Student: The target is the C2 domain of human WWC3: SNGDPQIHVGLLRDSGSECLLVHVLQLKNPAGLAVKEDCKVHIRVYLPPLDSGTPNTYCSKALEFQVPLVFNEVFRIPVHSSALTLKSLQLYVCSVTPQLQEELLGIAQINLADYDSLSEMQLRWH
The starting antibody Fv is: VH: QVQLVQSGAEVKKPGASVKVSCKASGYTFTDYYIHWVRQAPGQGLEWMGYIDPKKGRKKYNEKFKGKATMTSDTSASTAYMELSSLRSDDTAVYYCARFDMSSLALDYWGQGTTVTVSS VL: DIVMTQSPSTLSASVGDRVTITCKASQSVYEDLAWYQQKPGKAPKLLISDASTLQSGVPSRFSGSGSGTEFTLTISSLQPDDFATYFCQQGYELPFTFGQGTKLEIK

Computed backbone of the complex, before any changes:
Amino acid sequence: SNGDPQIHVGLLRDSGSECLLVHVLQLKNPAGLAVKEDCKVHIRVYLPPLDSGTPNTYCSKALEFQVPLVFNEVFRIPVHSSALTLKSLQLYVCSVTPQLQEELLGIAQINLADYDSLSEMQLRWH
Amino acid sequence: QVQLVQSGAEVKKPGASVKVSCKASGYTFTDYYIHWVRQAPGQGLEWMGYIDPKKGRKKYNEKFKGKATMTSDTSASTAYMELSSLRSDDTAVYYCARFDMSSLALDYWGQGTTVTVSS
Amino acid sequence: DIVMTQSPSTLSASVGDRVTITCKASQSVYEDLAWYQQKPGKAPKLLISDASTLQSGVPSRFSGSGSGTEFTLTISSLQPDDFATYFCQQGYELPFTFGQGTKLEIK
């Protein structure tokens, strides 16, 4: 019953349309998260560029904390398939106050160099 | 050894309330959520909600909002569920169970408390 | 709510038989599936979590498999102690939901 919080993410590389599909499924083992009672949780998905281009940033809906906590959201990130092998996908788990102030709870990172076309991965936070 | 011991059977009239207790032993009470599950006679299992005894957070199955109230007393290692405005279709066995967050499953169950509502 | 449908509803079998109980979810629950055993007048007992992980103290003749929407519980050689009702339960999203149960009876 003692494990690090994890985020389940599915990745699909659609080479035909030059998109990365990111399926943010759920947060696992969230007991270690410091989420205040009146706060919600959301996920930011971020794909930093190699060469100073505009970064891709996507935000999930904000949900009340619960166990389990399921987002089940898909983001389509436009990216040239030739560039994927040099990028890392970052996922930020944040709490949000009723006044819409954010606090970072954890970060997960996926190295896209060796990614298959469809995968579900557990990521560590921290 | 982990054990959940529930209060005894109750017979109630329609409109009354009942409070079921669930005393935990053999583990640190505040480390695990307590879930409540009901089973009507001859029926399957129905999840009612949970309480986090450490932080006081609760979630109810929408079906039981307004009917059930979950609380806990950490000094007594005891969870409670109160059912209000009882009707005959509230007749069931009510279980408390410990939730293991890593397996997402109910690993230890109380013996059940039979609540009978009859006019 | 995710609907969990078990089959069969009732199963008659003899000691020594291999039995399989199936659980189907109305949407993917990934591997977040538990199996419980319940004997008359008793509380359910956890057998398997995460679709296939055997709970400590549960005999190895019990096994679970599946992912997504279809799951099975298998008892490789049925023993007298195994005659009971079995429930699956998804733990993927709230509200948690259970299958309607499979009653395993002596033939």
All structures and outcomes here are computed predictions, and no binding has been measured.

What does H:K55Y in CDR-H2 do, numbering sequentially along the heavy (H:) and light (L:) chains?

Tutor: The modelled interface improves, and this design becomes the reference. H:Lys55 only grazes the target's Ala31 and Leu33 (target residues take no prefix), and tyrosine similarly brushes Gly32, Leu33 and Ala34. Such faint contacts don't explain the gain.

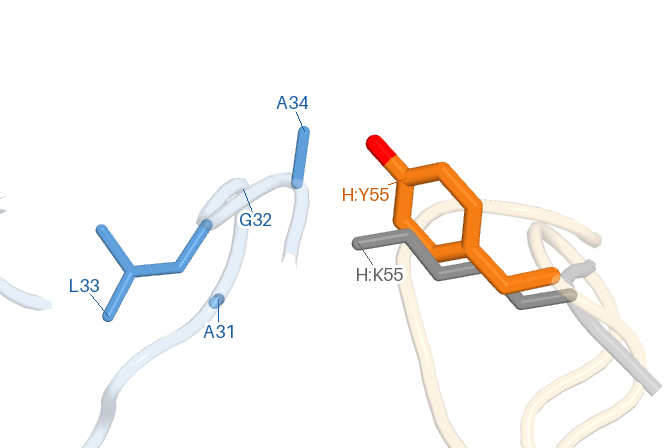
H:K55Y beside Ala31, Gly32, Leu33 and Ala34, with the old side chain gray, the new one orange and target residues blue. In every panel, a dashed line is a polar contact in that particular model; some don't hold up in repeat predictions, and the text doesn't count them.

Student: What about L:Y30F in CDR-L1?

Tutor: Predicted affinity is about the same, so the reference stands. Either ring rests against His8, Leu25 and Glu120 on the target's strands, suggesting that the hydroxyl adds little.

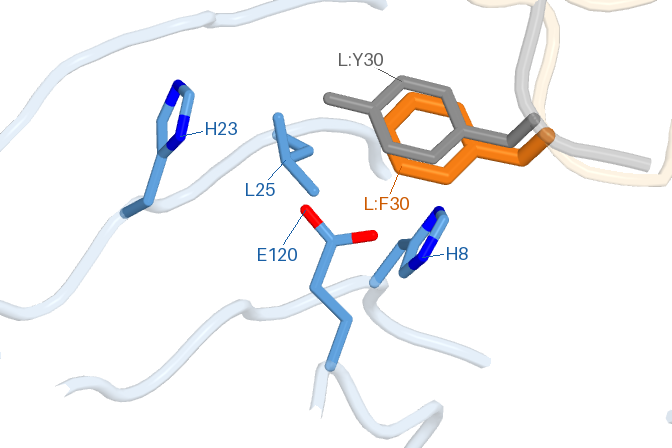
L:Y30F with His8, His23, Leu25 and Glu120.

Student: And L:Y92Q in CDR-L3?

Tutor: It is expected neither to help nor to hurt, and isn't kept. Glutamine gives up the ring's packing against Gln26 and Val70 but retains the hydrogen bond from its own backbone to Gln26. That bond may matter more than the ring.

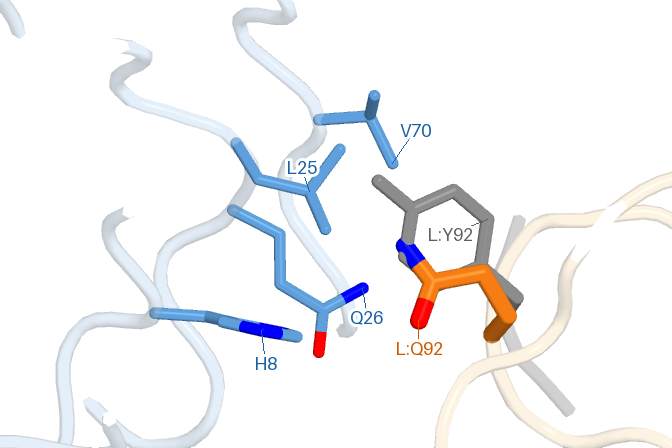
L:Y92Q with His8, Leu25, Gln26 and Val70.

Student: Suppose H:Y32H in CDR-H1 comes with the reversion H:Y55K?

Tutor: The model finds binding about equally likely, and neither change is adopted. H:Tyr32 lies against Ser1 and hydrogen-bonds to its backbone, whereas histidine just skims Asn2. H:Lys55 makes only glancing contacts. New hydrogen bonds from CDR-H3 to Asn2 may offset the losses, which include the salt bridge between L:Asp32 and Lys28.

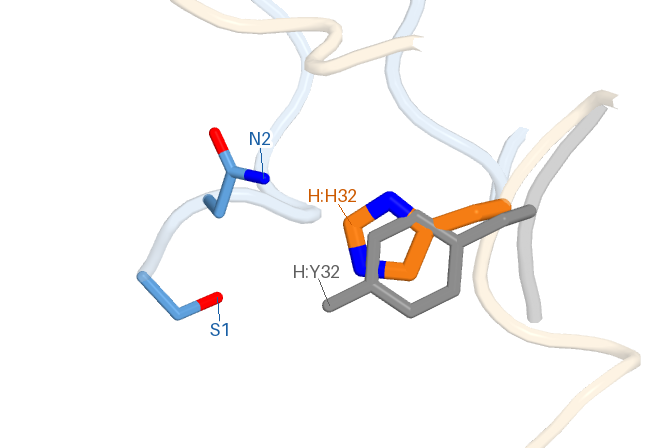
H:Y32H with Ser1 and Asn2.

Student: How does L:Y92L fare?

Tutor: Predicted affinity is lower, so tyrosine stays. Leucine leans on Leu25 instead of Gln26 and Val70, and the backbone hydrogen bond to Gln26 disappears. Since glutamine keeps that bond and is tolerated, its loss is a plausible cause.

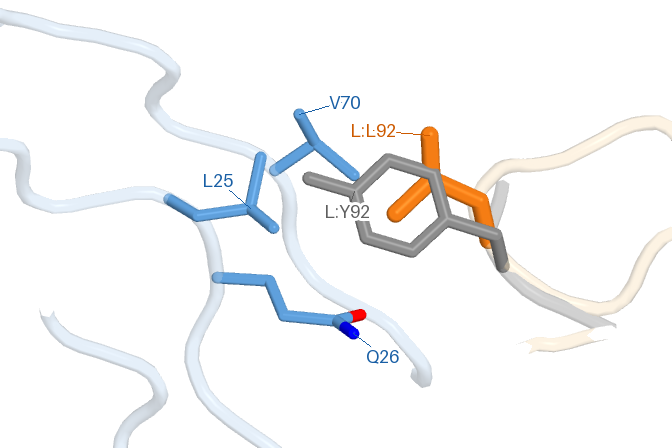
L:Y92L with Leu25, Gln26 and Val70.

Student: What happens with L:L94F, further along CDR-L3?

Tutor: This design is far less likely to bind, by the model, and is dropped. L:Leu94 fits against Gln66 and Pro68 in a target loop. With phenylalanine, the antibody cannot be placed reliably, so there are no new contacts to interpret. The rigid ring may simply be too bulky.

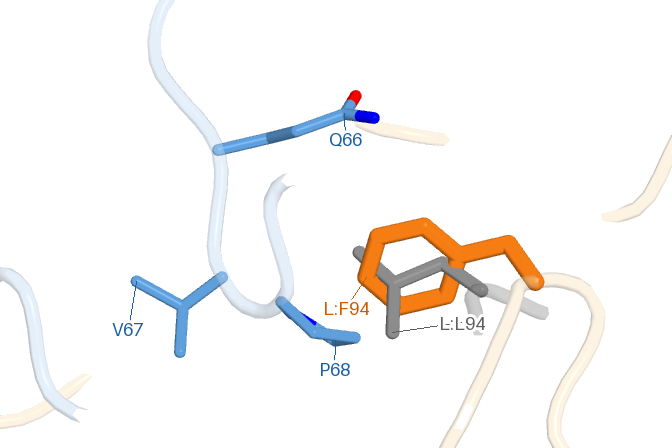
L:L94F with Gln66, Val67 and Pro68.

Student: And H:M101G in CDR-H3?

Tutor: The modelled interface improves greatly, making this the reference, with H:Tyr55 carried along. Methionine contacts Asn2, Asn29, Pro30, Ala31 and Val67, while glycine hardly reaches Asn2 and Lys28. Other residues gain, however: the H:Ser102 backbone hydrogen-bonds to Lys28, H:Phe99 meets Val67, and H:Arg57 bonds to the Lys36 backbone. Removing the side chain perhaps gives the loop room and flexibility to settle. A residue can touch much of the target and still be in the way.

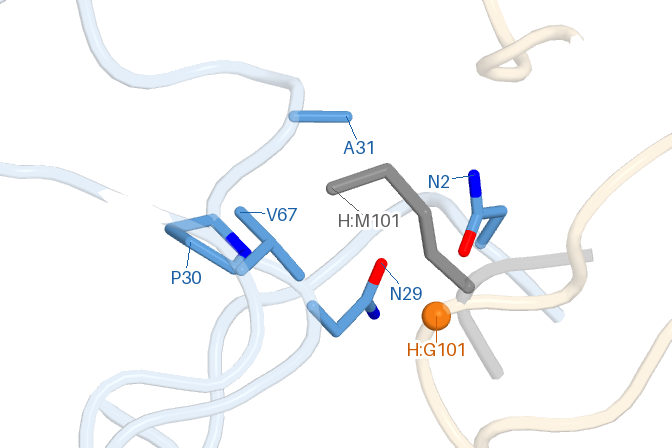
H:M101G with Asn2, Asn29, Pro30, Ala31 and Val67.

Student: What does L:F96V in CDR-L3 do?

Tutor: Predicted affinity holds level, and the reference is unchanged. Phenylalanine touches Pro68, while valine has no lasting contact with the target, so that packing seems dispensable.

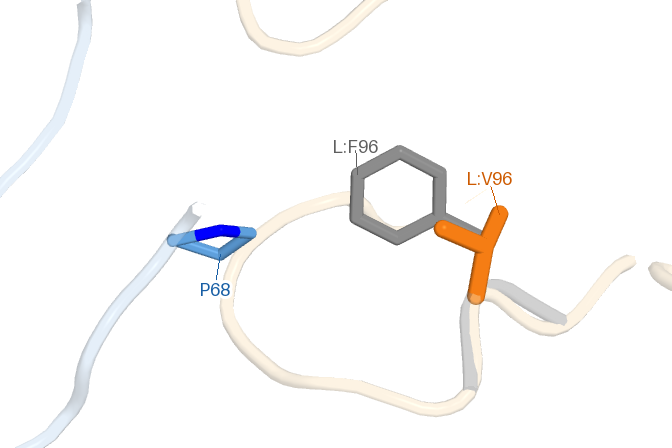
L:F96V with Pro68.

Student: How about L:L94V?

Tutor: It probably hurts predicted binding, and isn't kept. In this reference, leucine nestles against Gln66, Val67 and Pro68, which the shorter valine scarcely reaches. Together with the phenylalanine result, this suggests a site that needs reach but has little spare room.

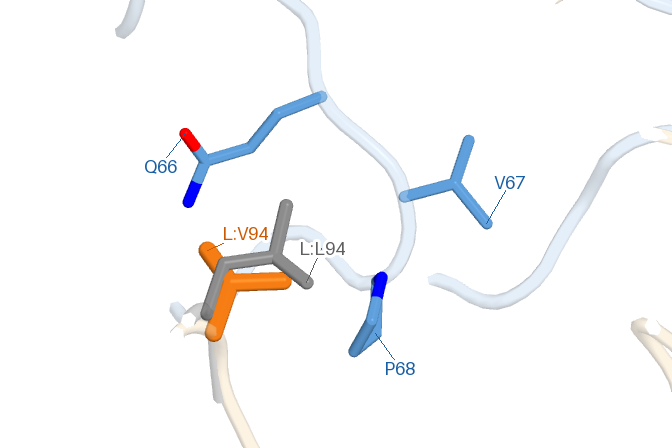
L:L94V with Gln66, Val67 and Pro68.

Student: What if H:Y55K is paired with L:D32N in CDR-L1?

Tutor: The modelled interface deteriorates, and both are discarded. H:Lys55 trades tyrosine's packing against Leu33 and Ala34 for a hydrogen bond to the Leu33 backbone. Neutral L:Asn32 bonds to Gln26 in place of aspartate's salt bridge with Lys28. Losing that charge pair could be the cost, but this design can't separate the changes.

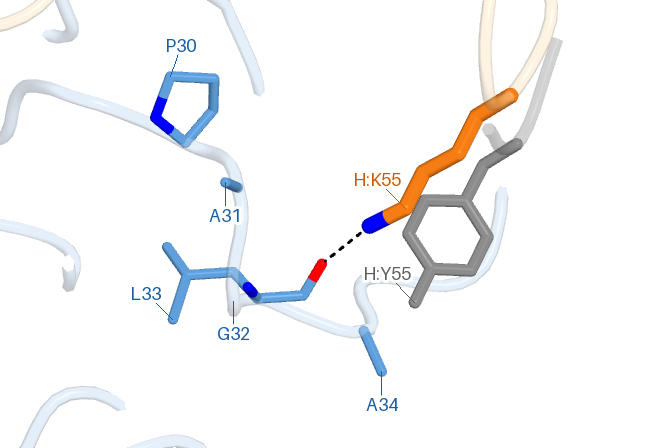
H:Y55K with Pro30, Ala31, Gly32, Leu33 and Ala34.

Student: What comes of H:L104E in CDR-H3?

Tutor: Predicted affinity is probably lower, so leucine remains. It sits against both Lys28 and Pro68. Glutamate keeps the Lys28 contact and adds a salt bridge there, but loses Pro68. Pulling a charge out of water is costly, and the bridge may not repay it.

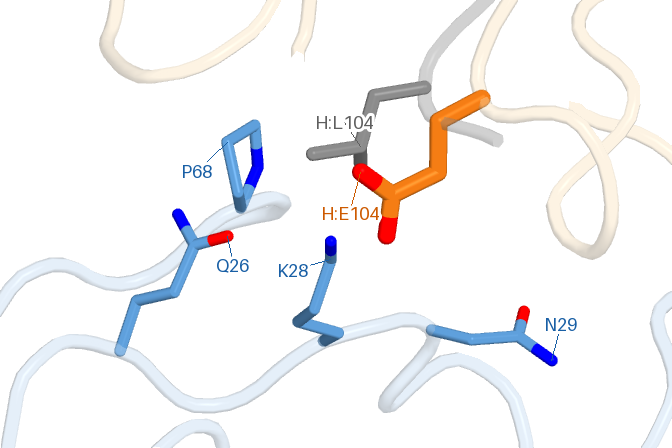
H:L104E with Gln26, Lys28, Asn29 and Pro68.

Student: And L:F96M?

Tutor: The model sees no real difference, and phenylalanine stays. Like valine, methionine lets go of Pro68 without finding another stable partner, again suggesting that this position contributes little.

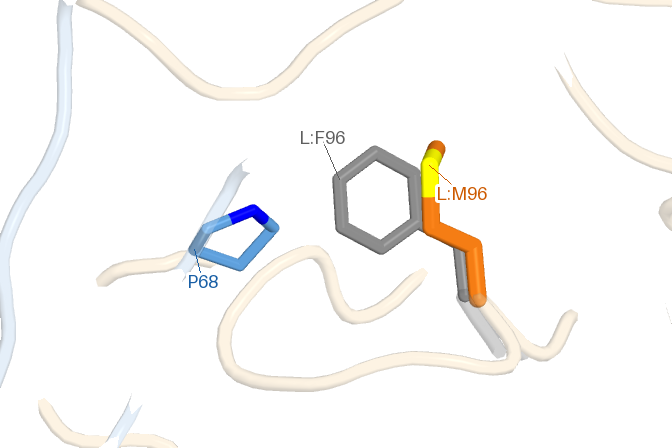
L:F96M with Pro68.

Student: How does H:Y55K fare alongside H:F99L in CDR-H3?

Tutor: Predicted affinity is higher, and both changes enter the reference. H:Lys55 lies along Gly32 and Ala34, where tyrosine covers Leu33 and Ala34. H:Leu99 keeps only a trace of phenylalanine's contact with Val67. Meanwhile, H:Asp31 forms a backbone-to-backbone hydrogen bond with Ala31, H:Tyr33 meets Pro30, and H:Asp52 meets Ala31. The heavy chain seems to fit this target loop more snugly, though neither change can be credited alone.

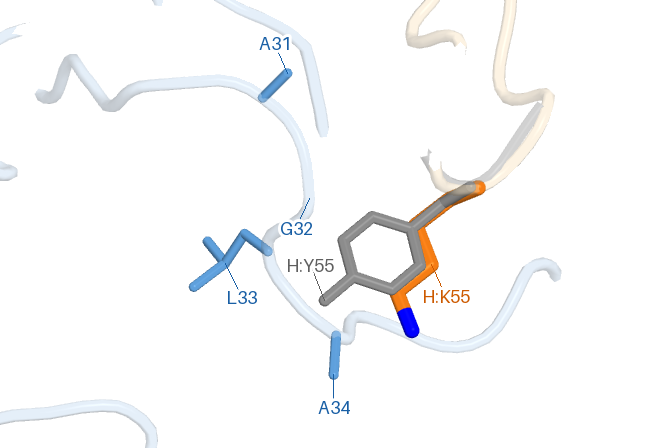
H:Y55K with Ala31, Gly32, Leu33 and Ala34.

Student: What about H:Y32T?

Tutor: That is expected to hurt, so it is left out. Threonine still touches Asn2, hydrogen-bonding to its side chain where tyrosine bonds to its backbone. Elsewhere, the bonds from H:Asp31 to Ala31 and H:Asp52 to Gly32 vanish, as does the contact of H:Tyr33 with Pro30. A ring here may support that arrangement, which would fit histidine being tolerated in the earlier pair.

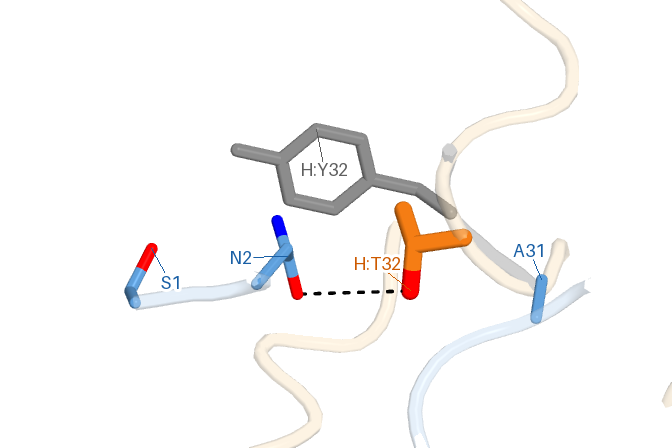
H:Y32T with Ser1, Asn2 and Ala31.

Student: What do H:R57F and H:K59H do together in CDR-H2?

Tutor: They leave predicted affinity much as it is, and aren't adopted. H:Arg57 hydrogen-bonds to the backbones of Val35 and Lys36 and touches Phe65. Phenylalanine cannot make those bonds, but spreads across the same residues and Glu37. H:His59 preserves lysine's hydrogen bond to Gln66. Broader packing may compensate for the lost polar contacts.

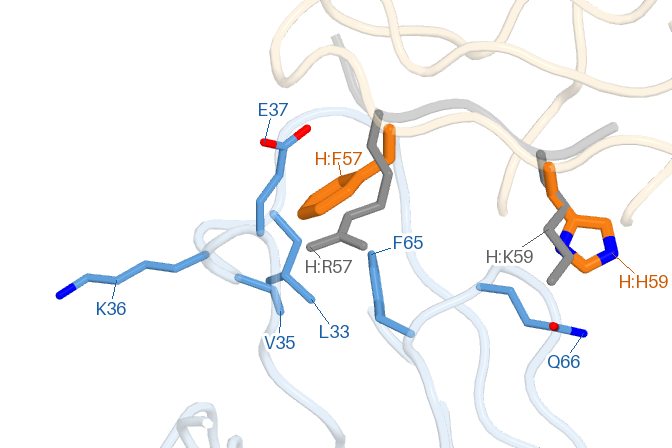
H:R57F and H:K59H with Leu33, Val35, Lys36, Glu37, Phe65 and Gln66.

Student: And H:G101S with L:Y92L?

Tutor: By the model, binding is about as likely as before, so the reference holds. H:Ser101, still small, hydrogen-bonds to Asn2, which glycine only brushes. L:Leu92 contacts Leu25 and Val70, and this time keeps the backbone bond to Gln26. That may be why leucine is tolerated here, although the serine and the different reference complicate the comparison.

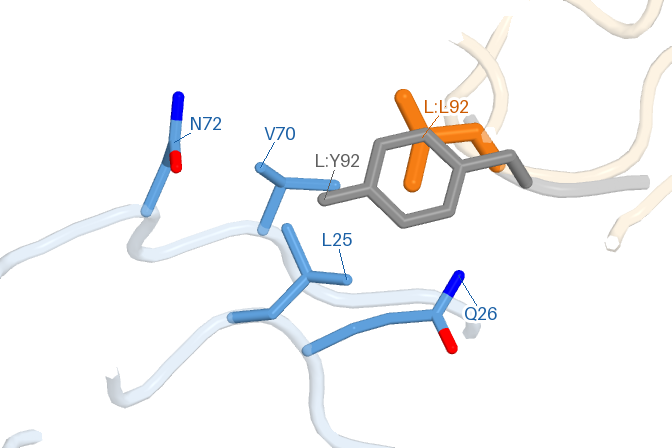
L:Y92L with Leu25, Gln26, Val70 and Asn72.

Student: Which design is best overall?

Tutor: The one carrying H:F99L and H:M101G, with H:Lys55 restored. Its modelled interface is confident, and it is predicted to be far more likely to bind than the start. Its sequence is: VH: QVQLVQSGAEVKKPGASVKVSCKASGYTFTDYYIHWVRQAPGQGLEWMGYIDPKKGRKKYNEKFKGKATMTSDTSASTAYMELSSLRSDDTAVYYCARLDGSSLALDYWGQGTTVTVSS VL: DIVMTQSPSTLSASVGDRVTITCKASQSVYEDLAWYQQKPGKAPKLLISDASTLQSGVPSRFSGSGSGTEFTLTISSLQPDDFATYFCQQGYELPFTFGQGTKLEIK

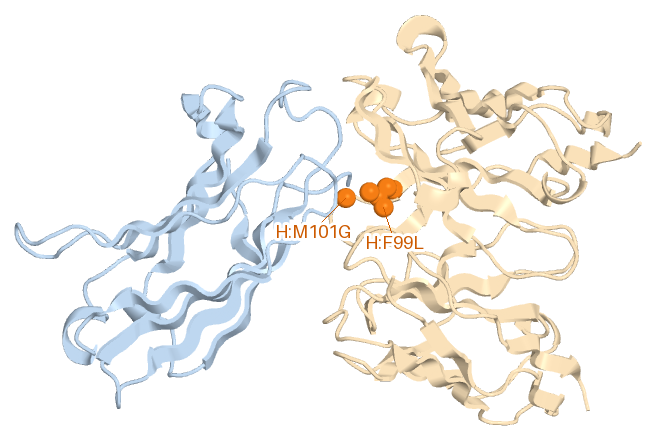
The final complex, with the target pale blue, the binder pale orange and the changed positions, H:F99L and H:M101G, as orange spheres.

Student: So what does this target want from a binder?

Tutor: Most clearly, the predictions favor a tiny residue at H:101, either glycine or possibly serine. H:Leu99 is supported only in combination with H:Lys55. They also favor a ring at H:32 beside the target's N-terminal residues, and leucines at L:94 and probably H:104 around Pro68.

On the strands, the favored arrangement has an aromatic L:30 over Leu25, an L:92 backbone that bonds to Gln26 and, more tentatively, an acidic L:32 facing Lys28. H:Tyr33, H:Tyr50 and H:Asp52 hold the target's loops in the model, though no change tests them. H:57, H:59 and L:96 appear to accept alternatives.

The predictions argue against methionine at H:101, threonine at H:32 and phenylalanine at L:94. They probably also disfavor valine at L:94, and glutamate at H:104 despite its salt bridge.